Researcher: The target is sarcosine oxidase subunit gamma from a Rhodospirillaceae bacterium.

Target sequence: MSCASTRAPTRPGSSRRPSTTGTEGGCVGDSLAVTHPLAAPLAGPPELAGPDSAAVVLTAEPPLVLLDLRCRDRAALDGFLKKPLGLASPPVARAVSNPRGVLFRLGPDWWQLRCRDRKLAVRLLKAGAAGPVGATDISDAWLAVGVAGPRARDVLAKAATVDLHPDAFPAGSAARTLFGRVTVVVARLADDEPPAFDVTVSRSNARFLWRWLADAAREYGYTLKPFSGGGA

Starting minibinder: MKRLERRYKRIEKKVKEFIDYAKEEGEDNLAKELKEILKGIKKAKKEGISEEKFNYYKEKAKEVIKREGGEDLYQFFNYVMYLAV

Predicted complex (target, then binder):
């Protein structure tokens, strides 16, 4: 329900004026202003952890290609995804993945699909126009932050209302929950320790969350990896 | 040792999935190079696993996927292998 952040068909930040050319999404030419909420340096104290000892690593993930999927007919949803994606629905509060995408099930009739690329998203949006699966592009409304490291659970536990203990939140867990007053989706896809969590948040709350995470991680030591347009 | 065994199983599984993906998409060079990495992973499992060999194959897979598969696929591989990379 609260994930229905898909905007009207036109989502203007301002008058639609591609001031730059060529590159997908982010022409760099006039970017003295911050164009990605997490590309700008944080206001606040510098990183204090040494390079090899970060107890927490915070990563600003690249812009998402994210679809909201709603369907009351489980067989129709699985059929809708079979050819283009090759994943069947997981149980509620779980996620499954392959090289084409990550499929999160957030409720009985509610999924989010993180697509590897826009071609998949466009294909599914076109197919969804006929029903019965309602597919909506919510890419511009959300972004994700990685929270990893031996103290990642300690940082998240300061505000998260979901139990992140490995027994309660094993690999493949994905939960829509509150983080303080902010709604997020917290996911853990890999079984590795130290843990890594993916936290999806509304674009409008992203910078606040990012600063909050950095402040909460300060007592443990942290490394920041802001968005750099390439992730490496 | 049991953690390292799980990591080898996981990377082997993911490399296989990416090989299948590459074949379906007609990315012949990507599929070819990932198959060589898979052979190396399987050989390491038979000869004795180590953290050093695991890191070697992980980094080789990342390098191949970035070079032959492009930046988007590379970022996605990092995501499905290790969140917050």
């Amino acid at each position: 329900m609260s994930c229905a952040s898909t905007r009207a068909p036109t989502r203007p930040g301002s008058s639609r004026r591609p001031s730059t050319t060529g590159t997908e999404g982010g022409c760099v030419g006039d970017s003295l202003a911050v164009t990605h909420p997490l590309a700008a340096p944080l206001a606040g104290p510098p990183e204090l952890a040494g390079p090899d000892s970060a107890a927490v690593v915070l990563t600003a993930e690249p812009p998402l290609v994210l679809l909201d999927l709603r369907c009351r007919d489980r067989a129709a949803l699985d059929g809708f995804l079979k050819k283009p994606l090759g994943l069947a629905s997981p149980p509620v509060a779980r996620a499954v993945s392959n090289p084409r995408g990550v499929l999160f099930r957030l409720g009985p009739d509610w999924w989010q699909l993180r697509c590897r690329d826009r071609k998949l998203a466009v294909r599914l949006l076109k197919a969804g126009a006929a029903g019965p699966v309602g597919a909506t592009d919510i890419s511009d409304a959300w972004l994700a932050v990685g929270v990893a490291g031996p103290r990642a659970r300690d940082v998240l536990a300061k505000a998260a209302t979901v139990d992140l203990h490995p027994d309660a939140f094993p690999a493949g867990s994905a939960a829509r929950t509150l983080f303080g007053r902010v709604t997020v989706v917290v996911a853990r896809l890999a079984d590795d320790e130290p843990p890594a969590f993916d936290v999806t948040v509304s674009r409008s709350n992203a910078r606040f969350l990012w600063r909050w995470l950095a402040d909460a991680a300060r007592e443990y030591g942290y490394t920041l990896k802001p968005f750099s347009g390439g992730g490496a | 040792m049991k953690r390292l065994e799980r990591r080898y199983k996981r990377i082997e599984k993911k490399v296989k999935e990416f090989i299948d993906y590459a074949k379906e998409e007609g990315e012949d060079n990507l599929a070819k190079e990932l198959k060589e990495i898979l052979k190396g992973i399987k050989k390491a499992k038979k000869e004795g696993i180590s953290e050093e060999k695991f890191n070697y194959y992980k980094e080789k897979a990342k390098e191949v996927i970035k070079r032959e598969g492009g930046e988007d696929l590379y970022q996605f591989f990092n995501y499905v292998m290790y969140l917050a990379v």

Modeller: None of these binders has been made or tested; all structures and outcomes are computed.

Researcher: Binder residue F54, in helix 3, has no steady target contact. True or false: the F54Y variant binds less tightly than the starting design.

Modeller: False; it is predicted to bind far more tightly and becomes the current lead. The added hydroxyl hydrogen-bonds to target D192, which probably helps anchor the binder, and helix 1 gains packing along the same target loop.

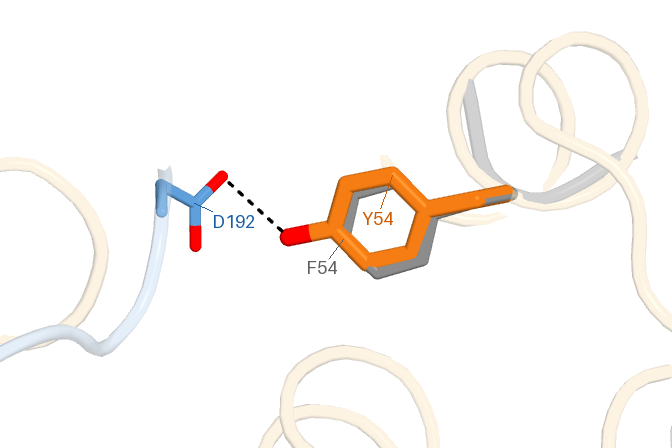
F54Y beside target D192, with the old side chain gray, the new one orange and the target blue. In every panel, a dashed line is a polar contact in that particular model; only those that persist from model to model count as bonds in the text.

Researcher: Binder E17 grazes target S97 to P99. In helix 4, F76 rests on target P99 to G101 and R116, while Y79 lies against V102 and L189 and hydrogen-bonds to R114 and D198. Do E17K, F76L and Y79P together do anything to binding?

Modeller: Yes, they greatly weaken predicted binding. No reliable pose emerges, so the new contacts are unknown. Losing two aromatic rings and putting proline in a helix are both plausible causes.

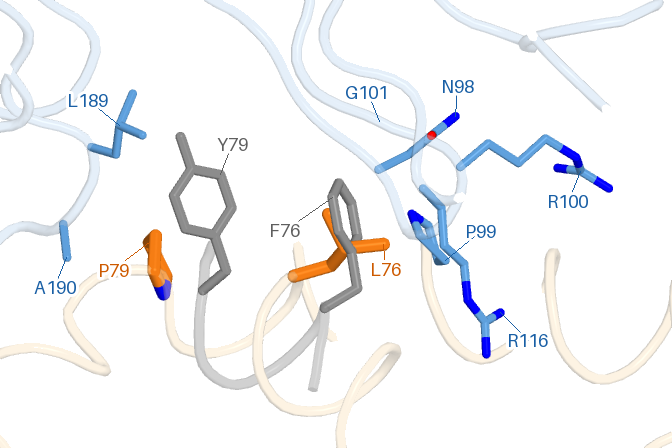
F76L and Y79P, with target P99, R100, R116 and L189.

Researcher: I only want variants that improve binding. Does F18Y qualify? That helix 1 ring sits on target P99.

Modeller: It qualifies; predicted binding rises, and the change is kept. Tyrosine still sits on P99, and binder K58 gains a salt bridge to target D192. A ring with a polar edge may suit this site.

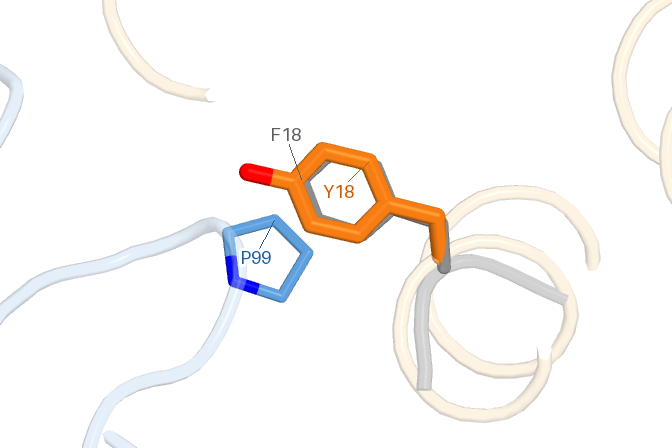
F18Y beside target P99.

Researcher: Binder R3 forms a salt bridge with target E193, and Y18 covers P99. Does R3F with Y18F outperform the current lead?

Modeller: No, it is predicted to underperform. F3 finds no lasting partner, while F18 stays on P99. The lost charge pair may matter, but the variant also undoes the favorable hydroxyl at 18.

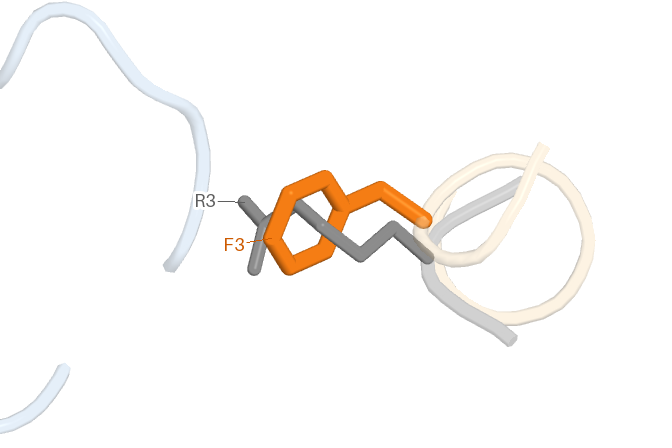
R3F, with no target residue close enough to draw.

Researcher: Binder D20 has no steady contact, and Y82, in a loop, leans on target D192. Will D20K with Y82G bind worse?

Modeller: No, better in the predictions, so both carry forward. K20 has no steady contact either, and G82 only brushes target A190 and A196. The contacts don't explain the gain.

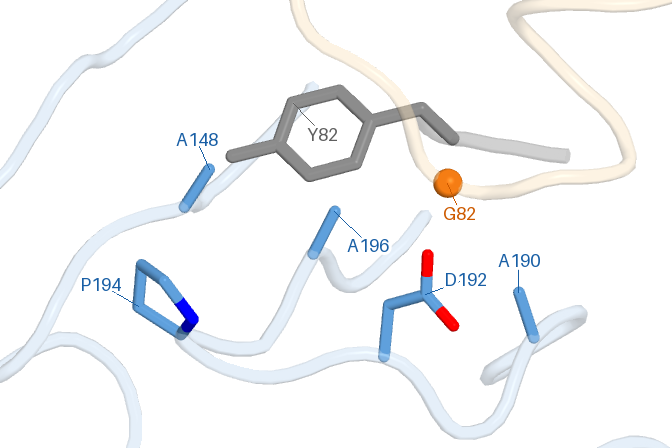
Y82G near target A190, D192 and A196.

Researcher: Binder R10 touches target A171 and A190 and hydrogen-bonds to the L189 backbone; Y18 is on P99. True or false: R10Y with Y18H binds less tightly than the current lead.

Modeller: False; modelled binding is tighter, and this becomes the current lead. Y10 keeps the backbone bond and the A190 contact, H18 stays on P99, and binder E17 settles against target N98. A rigid ring at 10 may fit the loop better, but neither change is isolated.

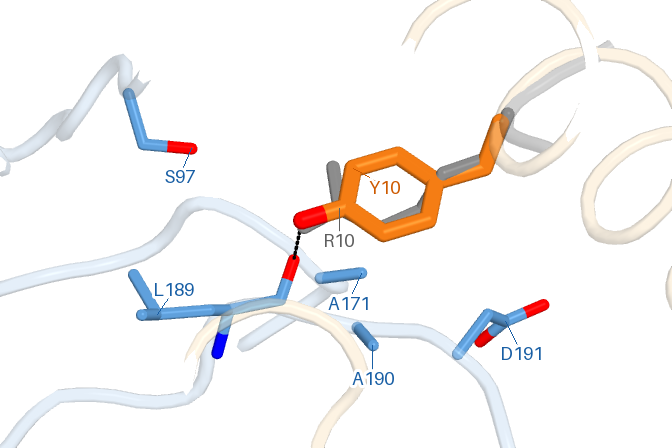
R10Y among target A171, L189, A190 and D191.

Researcher: Binder E25, in helix 1, forms a salt bridge with target R100. Does E25Y affect binding at all?

Modeller: Yes, it sharply weakens computed binding. Tyrosine hardly reaches R100, and binder D72 loses its salt bridge to target R116. This arginine-rich patch seems to need the negative charge.

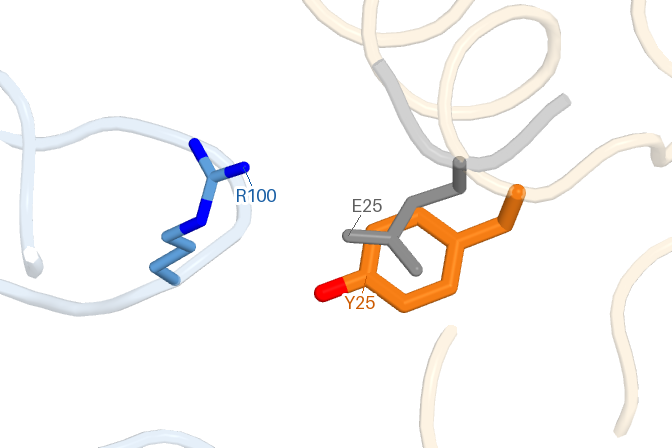
E25Y beside target R100.

Researcher: Binder loop residue A84 makes no steady contact. Does A84P qualify as an improvement?

Modeller: It doesn't; predicted binding is about flat, so alanine stays. Proline just skims target K225, probably too lightly to matter.

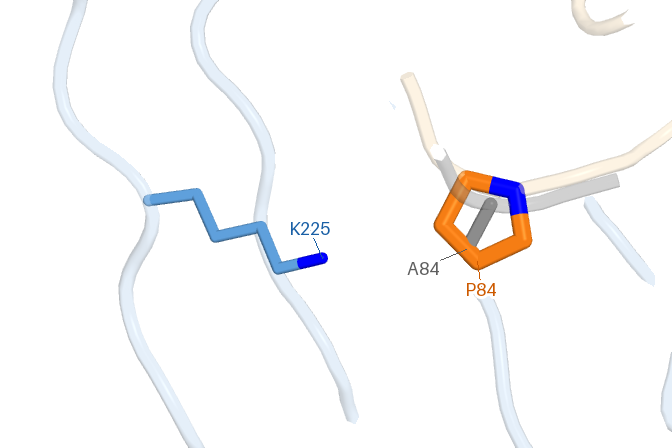
A84P near target K225.

Researcher: Binder R7 hydrogen-bonds to the backbone of target D191 and pairs with D192. H18 covers target P99, and V85 grazes K225. Does the R7E, H18F, V85A variant outperform the current lead?

Modeller: No, it is expected to underperform. F18 and A85 keep similar contacts, but E7 puts a negative charge beside target D192. Repulsion replacing a salt bridge is a likely cause, though the other changes may contribute.

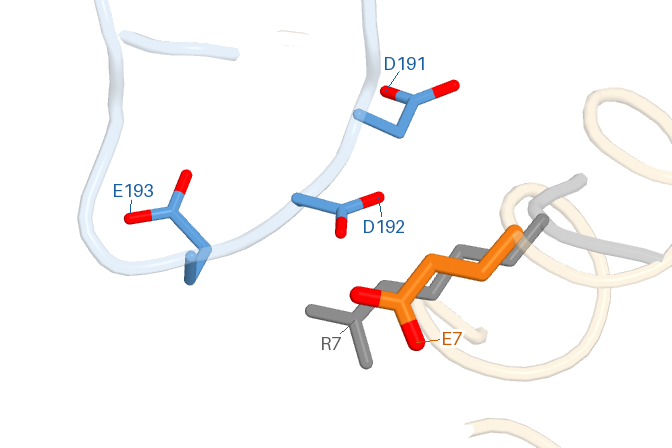
R7E beside target D191, D192 and E193.

Researcher: Is H18I alone going to bind worse? It replaces the binder ring lying on target P99.

Modeller: Yes, far worse by prediction. Isoleucine scarcely meets P99, and the binder's Y10 hydrogen bond and D72 salt bridge disappear. Flat aromatic rings stack well on proline, which a branched side chain probably cannot imitate.

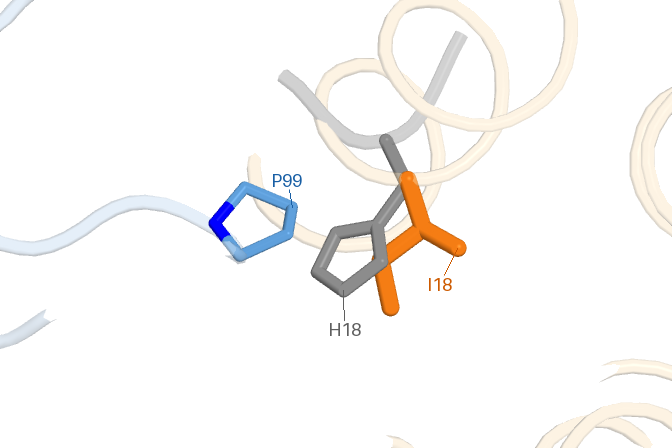
H18I beside target P99.

Researcher: Binder E24 and D72 form salt bridges with target R100 and R116, respectively. True or false: E24I with D72V binds less tightly than the current lead.

Modeller: True, it is predicted to bind much less tightly. Both new side chains merely brush their arginines, and binder E25 loses its bridge too. Hydrophobic groups presumably leave those charges poorly compensated, though each change's share is unknown.

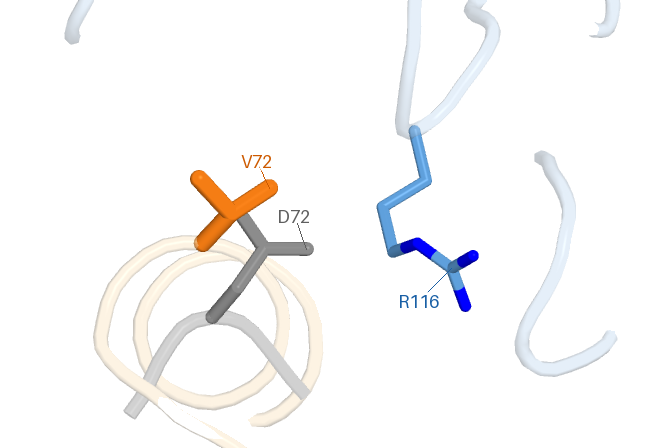
D72V beside target R116.

Researcher: Binder R3 grazes target D191 and E193, and Y54 hydrogen-bonds to D192. Binder Y79 lies on V102 and L189, bonding to R114 and D198. Do R3H, Y54N and Y79N together do anything to binding?

Modeller: Yes, they weaken it in the model. H3 has no steady partner, N54 hardly reaches D192, and N79 only skims target E61 and P62. Asparagine is probably too short to stand in for either tyrosine.

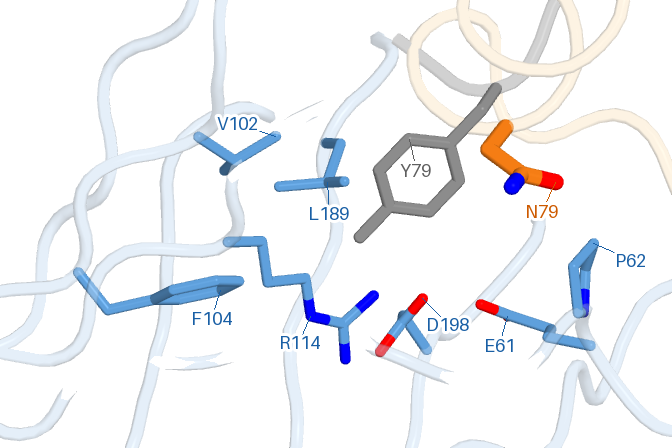
Y79N with target E61, P62, V102, R114, L189 and D198.

Researcher: Binder F76 rests on target P99, G101, V102 and R116, and Y79 has those bonds to R114 and D198. Does F76A with Y79F qualify as an improvement?

Modeller: It doesn't; predicted binding falls steeply. A76 retains only a faint touch on R116. F79 stays packed and adds target F104, but cannot make the hydrogen bonds. Both the missing ring and the missing hydroxyl could be costly.

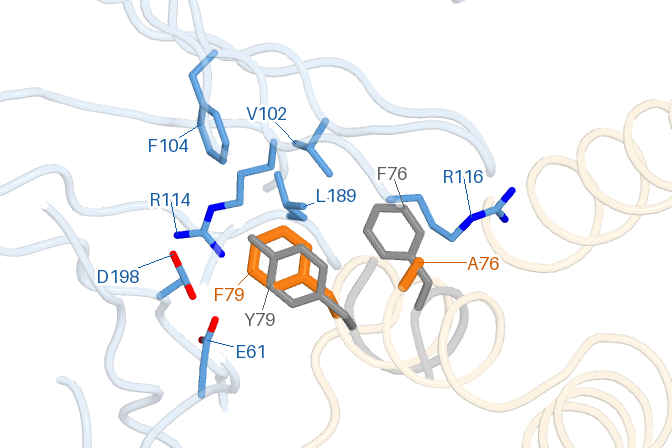
Y79F and F76A, with target V102, F104, R114, R116 and D198.

Researcher: Binder Y21, in helix 1, lies against target P99 and R100 and hydrogen-bonds to R116. Does Y21R outperform the current lead?

Modeller: No, its modelled binding is far poorer. Arginine still touches P99 but brings positive charge close to R100 and R116. Repulsion likely disrupts the patch, where binder E25 also loses its salt bridge.

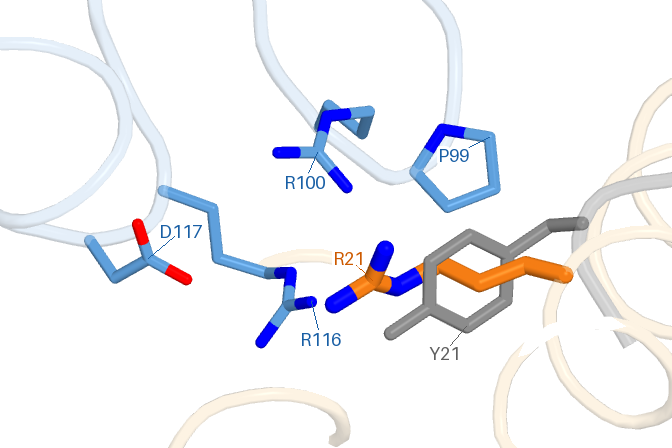
Y21R among target P99, R100 and R116.

Researcher: Binder H18 covers target P99, D72 pairs with R116, and V80, in helix 4, lightly touches S97, V102, L189 and A190. Will the H18Y, D72S, V80L variant bind worse?

Modeller: No, it is predicted to bind better, and all three are kept. Y18 stays on P99, S72 hydrogen-bonds to R116, and L80 adds a light touch on target N98. Binder Y10 gains packing against target L189 and D191. A snugger fit may be responsible, but no single change can take the credit.

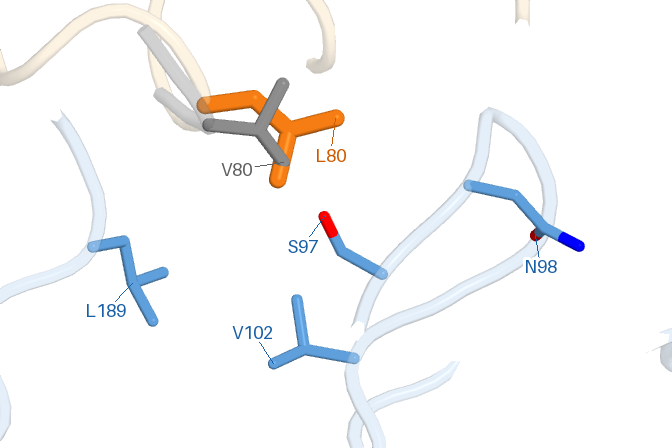
V80L near target S97, N98, V102 and L189.

Researcher: Which design is best overall?

Modeller: That one, with predicted binding far better than the start. It carries R10Y, F18Y, D20K, F54Y, D72S, V80L and Y82G.

Final sequence: MKRLERRYKYIEKKVKEYIKYAKEEGEDNLAKELKEILKGIKKAKKEGISEEKYNYYKEKAKEVIKREGGESLYQFFNYLMGLAV

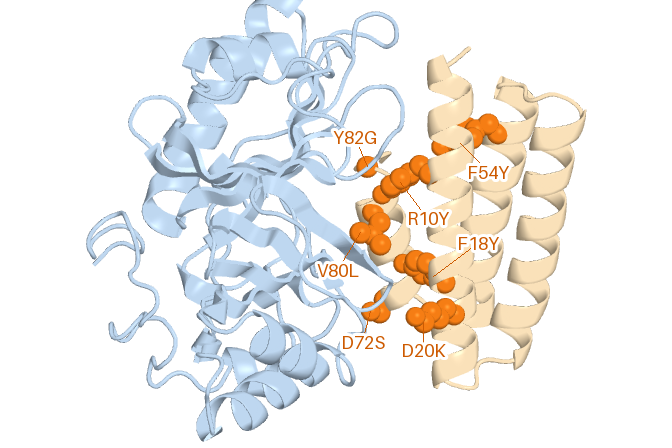
The final complex, with the target pale blue, the binder pale orange and side chains that differ from the start as orange spheres.

Researcher: What does this target want from a binder?

Modeller: Around target P99, the predictions favor aromatic rings at binder positions 18, 21 and 76, with tyrosine preferred over phenylalanine at 18. They favor acids at 24 and 25 facing target R100, and a polar partner for R116 at 72, where serine can serve. Binder Y79 combines packing with hydrogen bonds to target R114 and D198.

Along the target loop from L189 to E193, they favor tyrosine at binder position 54, a residue at 10 that both packs and hydrogen-bonds, and positive side chains such as R6, R7 and K58 facing the acids.

They argue against positive charge at 21, isoleucine at 18 and losing the acid at 25. With less certainty, because the changes come in groups, they also disfavor an acid at 7, hydrophobic residues at 24 and 72, and small side chains or proline replacing the helix 4 rings.